# Reading a nanobody interface on a Vibrio monooxygenase

A cysteine sits on one strand of the binding site, with two helical stretches nearby. The target is a putative quinol monooxygenase from Vibrio, and the binder is a nanobody. All structures and outcomes here come from modelling, so they are plausible but untested.

Target sequence: MYAVIVNFDIVPDEFDAFLPQMKANANASLQEPQCEQFDVCWNEGENTVFLYELYHSEEAFQFHLETAHFKHFNETTHHMISGKRITCFSQVHQNTRSDNS

Starting nanobody: EVQLVESGGGLVQAGGSLRLSCAASGRTFSILWMGWFRQAPGKERTFVARIESYGGTTYYADSVKGRFTISRDNAKNTVYLQMNSLKPEDTAIYYCAAEAYGTGEPSKTYWGQGTQVTVSS

Here is the predicted structure of the unmutated complex.
Amino acid sequence: MYAVIVNFDIVPDEFDAFLPQMKANANASLQEPQCEQFDVCWNEGENTVFLYELYHSEEAFQFHLETAHFKHFNETTHHMISGKRITCFSQVHQNTRSDNS
Amino acid sequence: EVQLVESGGGLVQAGGSLRLSCAASGRTFSILWMGWFRQAPGKERTFVARIESYGGTTYYADSVKGRFTISRDNAKNTVYLQMNSLKPEDTAIYYCAAEAYGTGEPSKTYWGQGTQVTVSS
Repeated sequence: MYAVIVNFDIVPDEFDAFLPQMKANANASLQEPQCEQFDVCWNEGENTVFLYELYHSEEAFQFHLETAHFKHFNETTHHMISGKRITCFSQVHQNTRSDNS
Repeated sequence: EVQLVESGGGLVQAGGSLRLSCAASGRTFSILWMGWFRQAPGKERTFVARIESYGGTTYYADSVKGRFTISRDNAKNTVYLQMNSLKPEDTAIYYCAAEAYGTGEPSKTYWGQGTQVTVSS
């Protein structure tokens, strides 16, 4: 498993337009065969978005970066983002309730 | 960490062309994008062009669209900026930039030392 943490700072006037685009990208990303989890987190009024992304491998994350939905997300949102930071982890002790799968 | 070295700057007449190169070296990091920014005397540093490492998507500032072309050799971690139809307002220090990520630390933008481009009228 390969974990990707993303923090976005969003231009305040753009937050309401950004969030639906991020949710659409998250939904499409979860359809990638090697994307295990893609969570979008925020607090109202803070103009920040936190992502937890979990892939089967680093190569699966690199595949995600080449998808049409990711490219579309980038094209439509890059003017809305005032800051972005990515932190990756190559070792993951995944601890999820497995009784639902 | 990642070091960026620009080359190809110089003096050129208006309407002329230059090709800038930037090579990335250092520790093994995964590069997300490479690009170019410029800073004219007394002005803020502004975006010129960038290319994504995955998928090869390019972005350009409006002021350079149709005149500048960014390209990349991923195997060499080198980015190129072909600058055509140069104008005096293109005169600036051109900085190579790259965002790279590694394990356990936030991604960081790395900057080169800059290369001077001077376009005479």

Numbering is sequential along each chain, not by an antibody scheme. Initially, the binder's Gly104 and Ser107 in CDR3 hydrogen-bond to the backbone of the target's Cys88 and Ile86. Binder residues Leu32 and Tyr101 pack against this strand, while Ser30, Tyr54 and Tyr59 meet the helices. Every substitution is made in the binder, on the best design so far, called the baseline.

## Design 1

Problem: What does Y54F in CDR2 do?

Solution: It is predicted to strengthen binding and becomes the baseline. Tyr54 hydrogen-bonds to the target's Gln62 and packs against Gln62, Leu65 and Glu66. Phenylalanine loses the bond but still covers Gln62 and Leu65, suggesting that this helix surface favors a nonpolar ring.

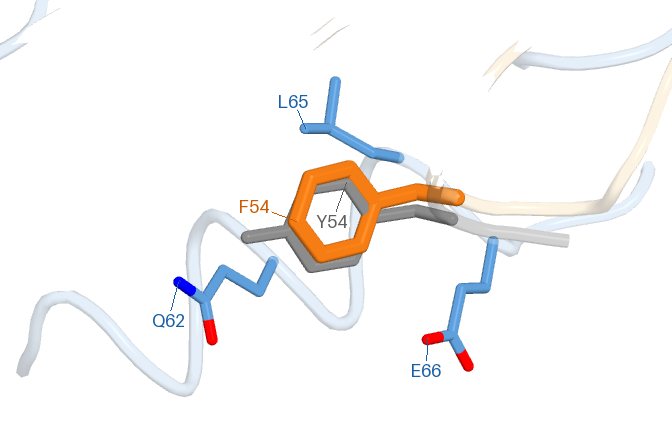
Y54F beside target Gln62, Leu65 and Glu66, with the old side chain gray, the new one orange and target residues blue. Throughout, dashed lines are the polar contacts of just the one model drawn; the text follows the consensus of the predictions, so the two can differ.

## Design 2

Problem: How do P106T and S107R in CDR3 fare together?

Solution: They are predicted to weaken binding greatly, and the model cannot place the binder reliably. In the baseline, Pro106 only grazes the target's strand, whereas Ser107 packs on Ile86 and bonds to it through both backbone and side chain. Arginine may fit poorly there, though losing proline's rigidity could also matter.

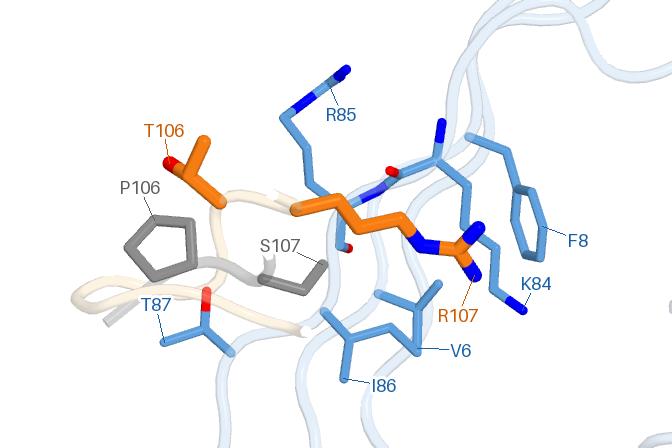
S107R and P106T, overlaid on the earlier pose, near target Lys84, Arg85, Ile86 and Thr87.

## Design 3

Problem: What follows from G55Y in CDR2?

Solution: Binding is predicted to weaken sharply, with the pose left uncertain. Gly55 just brushes the target's Glu66. A large ring may crowd the helix or distort a turn that needs glycine.

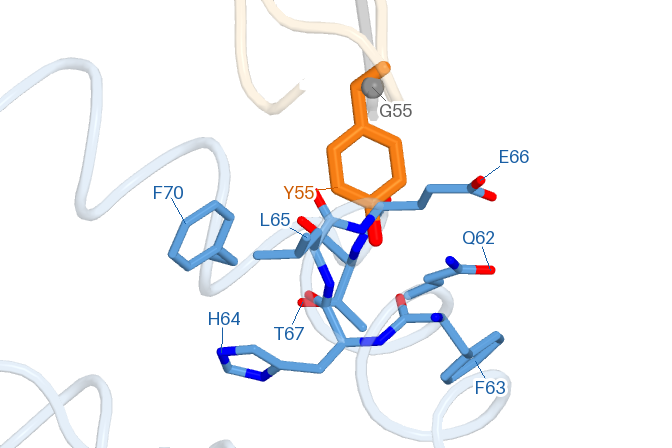
G55Y, overlaid on the earlier pose, near target Gln62, Leu65 and Glu66.

## Design 4

Problem: How does Y59E in CDR2 affect binding?

Solution: It is predicted to weaken binding severely, and no dependable pose emerges. Tyr59 rests against the target's His78. Glutamate removes that aromatic surface and may be repelled by the target's nearby Glu75.

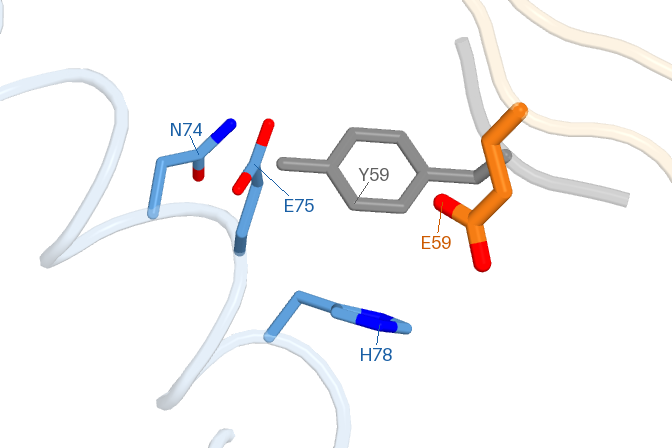
Y59E with target Asn74, Glu75 and His78.

## Design 5

Problem: What about Y59F combined with E105G in CDR3?

Solution: Predicted binding is essentially unchanged, so neither is kept. Phe59 retains the target's His78 and adds packing on Glu75, while the binder's Tyr101 gains packing on Glu58. Position 105 skims the target's Ile86 and Thr87 before and after. The substitutions may be neutral or may offset each other.

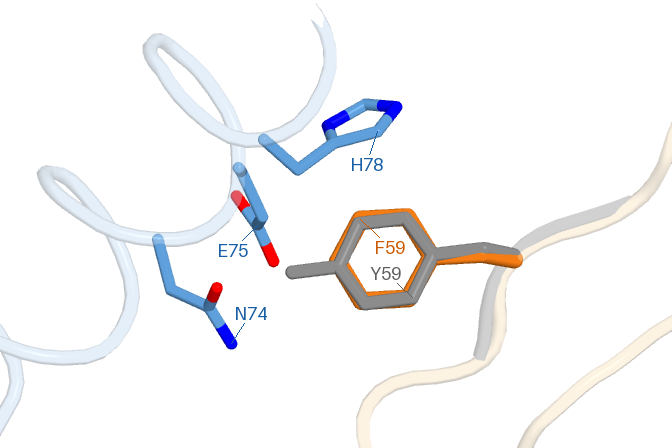
Y59F with target Asn74, Glu75 and His78.

## Design 6

Problem: What does T57S in CDR2 do?

Solution: This design is predicted to strengthen binding and is carried forward. Thr57 lightly touches the target's Lys71 and Glu75, and serine only Lys71. The binder's Gly55 gains a backbone hydrogen bond to Lys71, perhaps because removing a methyl group lets the loop settle.

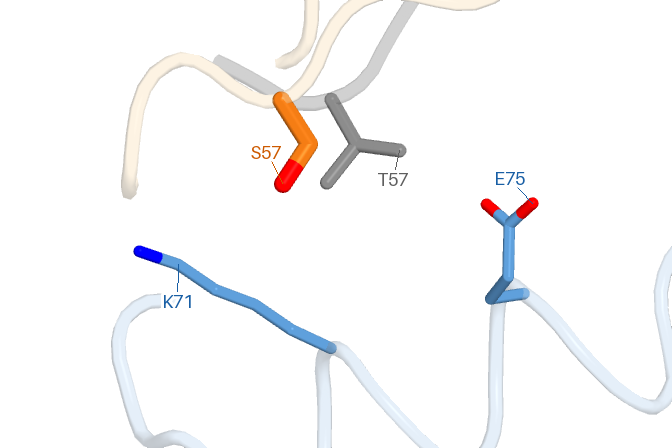
T57S with target Lys71 and Glu75.

## Design 7

Problem: How does S107G fare?

Solution: The substitution is predicted to weaken binding drastically, leaving the binder's placement in doubt. Glycine lacks the hydroxyl that bonds to the backbone of the target's Ile86, and its flexibility may loosen the strand pairing.

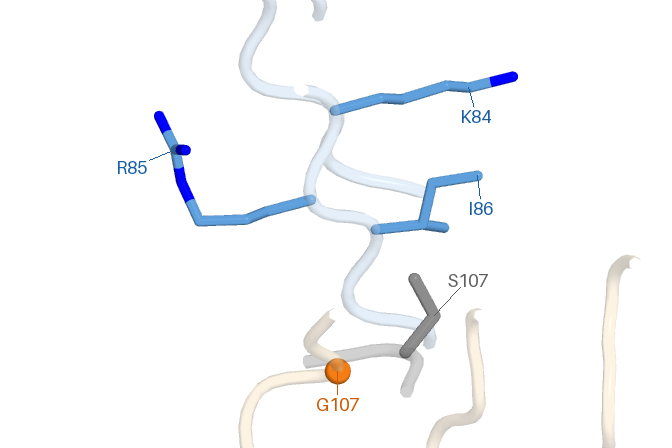
S107G with target Lys84, Arg85 and Ile86.

## Design 8

Problem: What happens with F54Q and E105Y together?

Solution: The pair is predicted to weaken binding greatly, with no trustworthy pose. Baseline Phe54 covers the target's Gln62, Leu65 and Glu66, while Glu105 hardly touches the strand. Replacing the ring with a polar amide is a plausible cause, but the added tyrosine cannot be excluded.

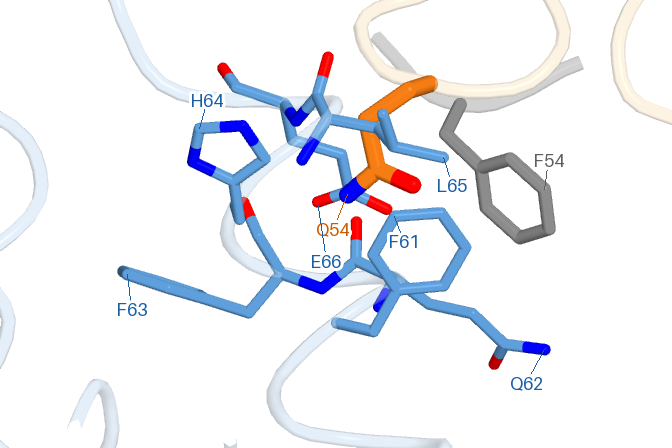
F54Q, overlaid on the earlier pose, near target Gln62, Leu65 and Glu66.

## Design 9

Problem: What is the effect of G104N in CDR3?

Solution: Binding is predicted to weaken steeply, and the pose becomes unreliable. Gly104 pairs backbone to backbone with the target's Cys88. That close approach may leave no room for a side chain.

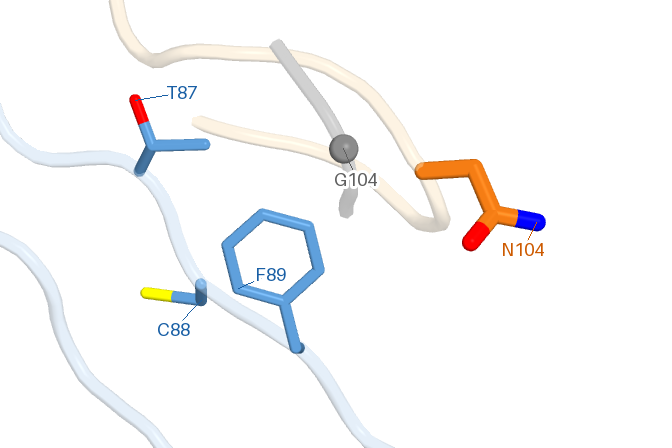
G104N, overlaid on the earlier pose, near target Thr87, Cys88 and Phe89.

## Design 10

Problem: How does S107W compare with the baseline?

Solution: It is predicted to weaken binding heavily, without a convincing pose. Tryptophan is bulky and cannot reproduce serine's short hydroxyl link to the target's Ile86. With both smaller and larger replacements faring poorly, that link probably matters.

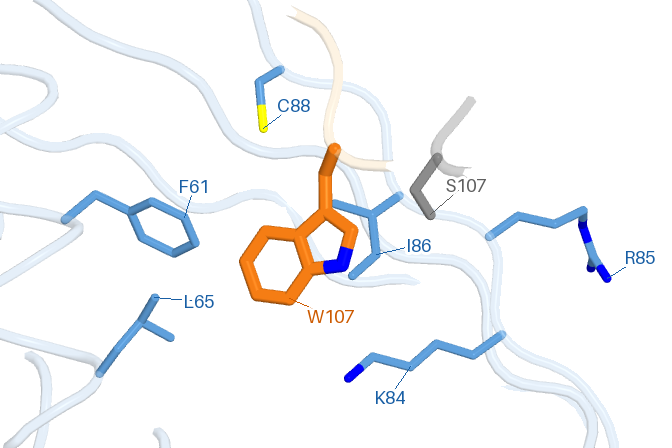
S107W with target Lys84, Arg85, Ile86 and Cys88.

## Design 11

Problem: What does S30R in CDR1 do?

Solution: Arginine is predicted to strengthen binding and joins the baseline. Ser30 by now makes only glancing contact with the target's Glu58, whereas the longer, positive Arg30 forms a salt bridge with it, the likely source of the gain. The binder's Tyr59 also regains packing on His78.

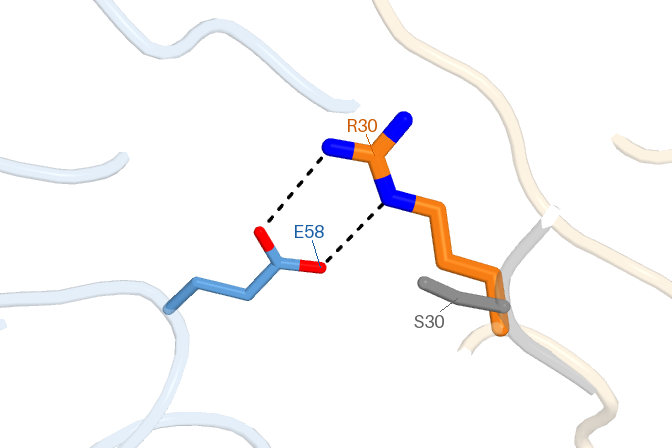
S30R with target Glu58.

## Design 12

Problem: How do F29W in CDR1 and E99N in CDR3 fare?

Solution: Together they are predicted to strengthen binding, and both are kept. Phe29 grazes the target's Glu58 and Gln62, while Trp29 bonds to Gln62 through its backbone. Position 99 goes from brushing the target's Lys84 to no lasting contact. Neither substitution can be credited alone.

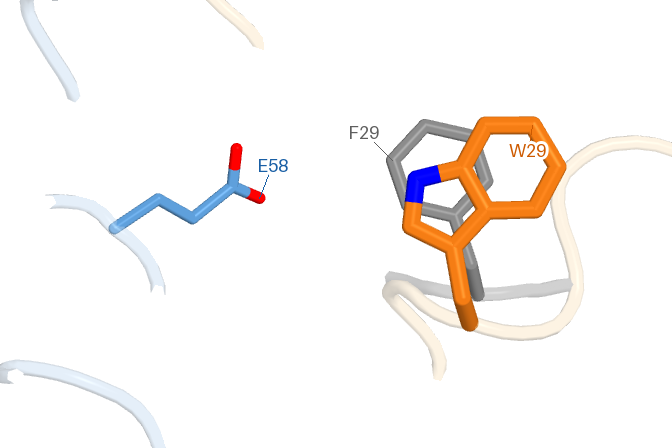
F29W with target Glu58.

## Design 13

Problem: What follows from Y101W in CDR3?

Solution: It is predicted to weaken binding substantially. Tyr101 hydrogen-bonds to the target's Glu58 and Gln62 and packs on Glu58, Phe61 and Cys88. Tryptophan bonds to Tyr2 and Glu58 and packs more widely, and the binder's Gly102 gains a backbone bond to Cys88. However, Gln62 loses its bonds to both position 101 and Trp29, which may outweigh those gains.

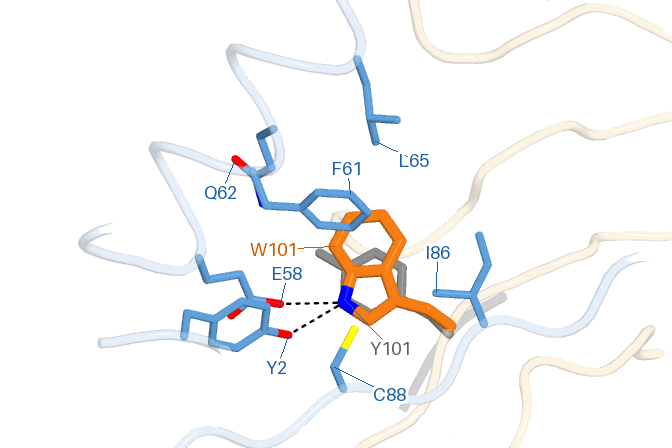
Y101W with target Tyr2, Glu58, Phe61, Gln62 and Cys88.

## Design 14

Problem: And what does Y101F do?

Solution: Binding is again predicted to weaken greatly. Phenylalanine packs on the target's Phe61, Ile86 and Cys88 but loses tyrosine's hydrogen bonds. The binder's Gly102 and Pro106 gain strand contacts, while Trp29 and Phe54 lose their hold on Gln62. Both replacements suggest that tyrosine's hydroxyl organizes the contacts around Gln62.

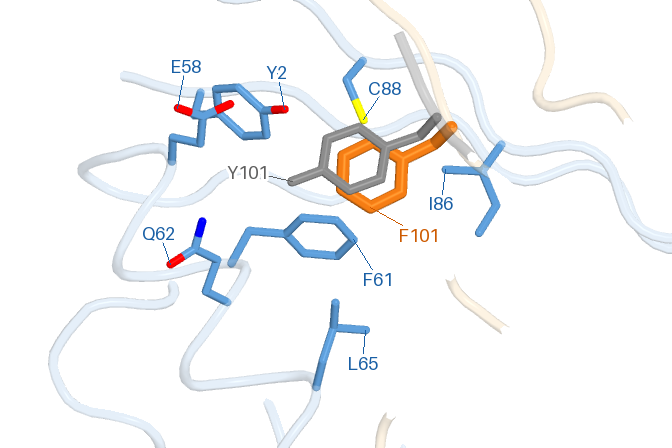
Y101F with target Glu58, Phe61, Gln62, Ile86 and Cys88.

## Design 15

Problem: What happens when W29S accompanies S107I?

Solution: The combination is predicted to weaken binding sharply. Ser29 preserves the backbone bond to the target's Gln62. Ile107 keeps its backbone pairing and packing with Ile86 but lacks the side-chain hydrogen bond. That loss fits the other results at position 107, though removing tryptophan may contribute.

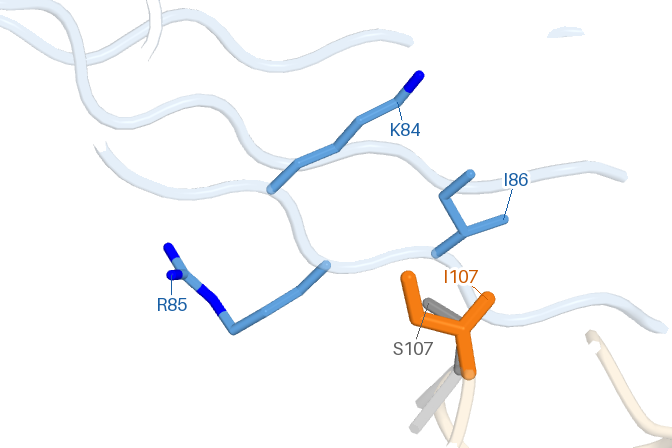
S107I with target Lys84, Arg85 and Ile86.

## Design 16

Problem: How does Y59F fare alongside T103L in CDR3?

Solution: This pair is predicted to strengthen binding and is kept. Phe59 extends its packing from the target's His78 to Asn74 and Glu75. Where Thr103 only skims Cys88 and Ser90, the larger, nonpolar leucine packs on both and on Tyr2. The binder's Gly102 also gains a backbone bond to Cys88. Since Y59F brought no net gain with E105G, leucine may be responsible, but neither is tested alone.

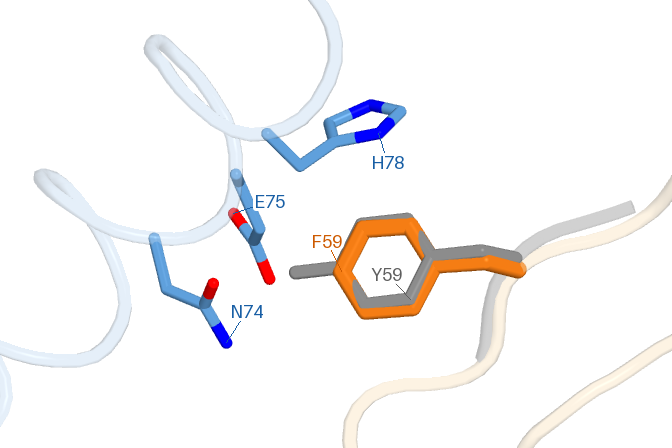
Y59F with target Asn74, Glu75 and His78.

## What this target wants from a binder

Design 16 is the best overall, carrying F29W, S30R, Y54F, T57S, Y59F, E99N and T103L. It is predicted to bind far more strongly than the starting nanobody, with a confidently modelled interface.

Final sequence: EVQLVESGGGLVQAGGSLRLSCAASGRTWRILWMGWFRQAPGKERTFVARIESFGGSTFYADSVKGRFTISRDNAKNTVYLQMNSLKPEDTAIYYCAANAYGLGEPSKTYWGQGTQVTVSS

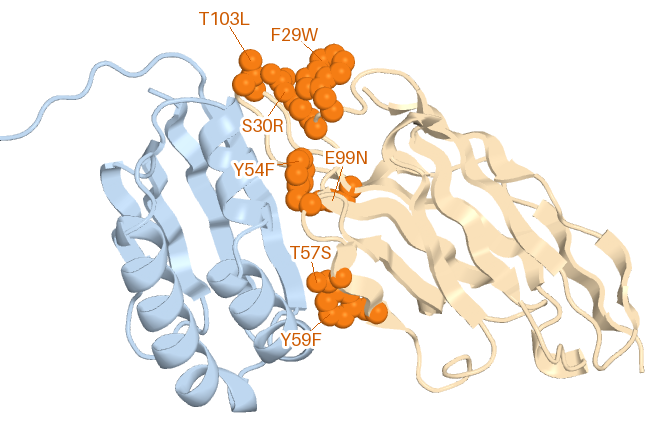
The final complex, with the target pale blue, the binder pale orange and side chains that differ from the start as orange spheres.

Along the target's strand, the predictions favor backbone pairing from the binder's Gly102 and Gly104 to Cys88, plus a serine at 107 bonding to Ile86. Leu103 adds nonpolar packing beside them, though its separate contribution is unknown.

On the helices, they favor binder Tyr101 bonding to Glu58 and Gln62, a positive Arg30 opposite Glu58, and a small serine at 57. Aromatic rings suit binder positions 54 and 59, over the target's Leu65 and His78 respectively, with no apparent need for a hydroxyl.

The predictions disfavor replacing the binder's Ser107 or Tyr101, adding bulk at Gly55 or Gly104, and putting a negative charge at 59 or, less certainly, a polar amide at 54. Extra packing does not appear to make up for losing a well-placed hydrogen bond at position 101.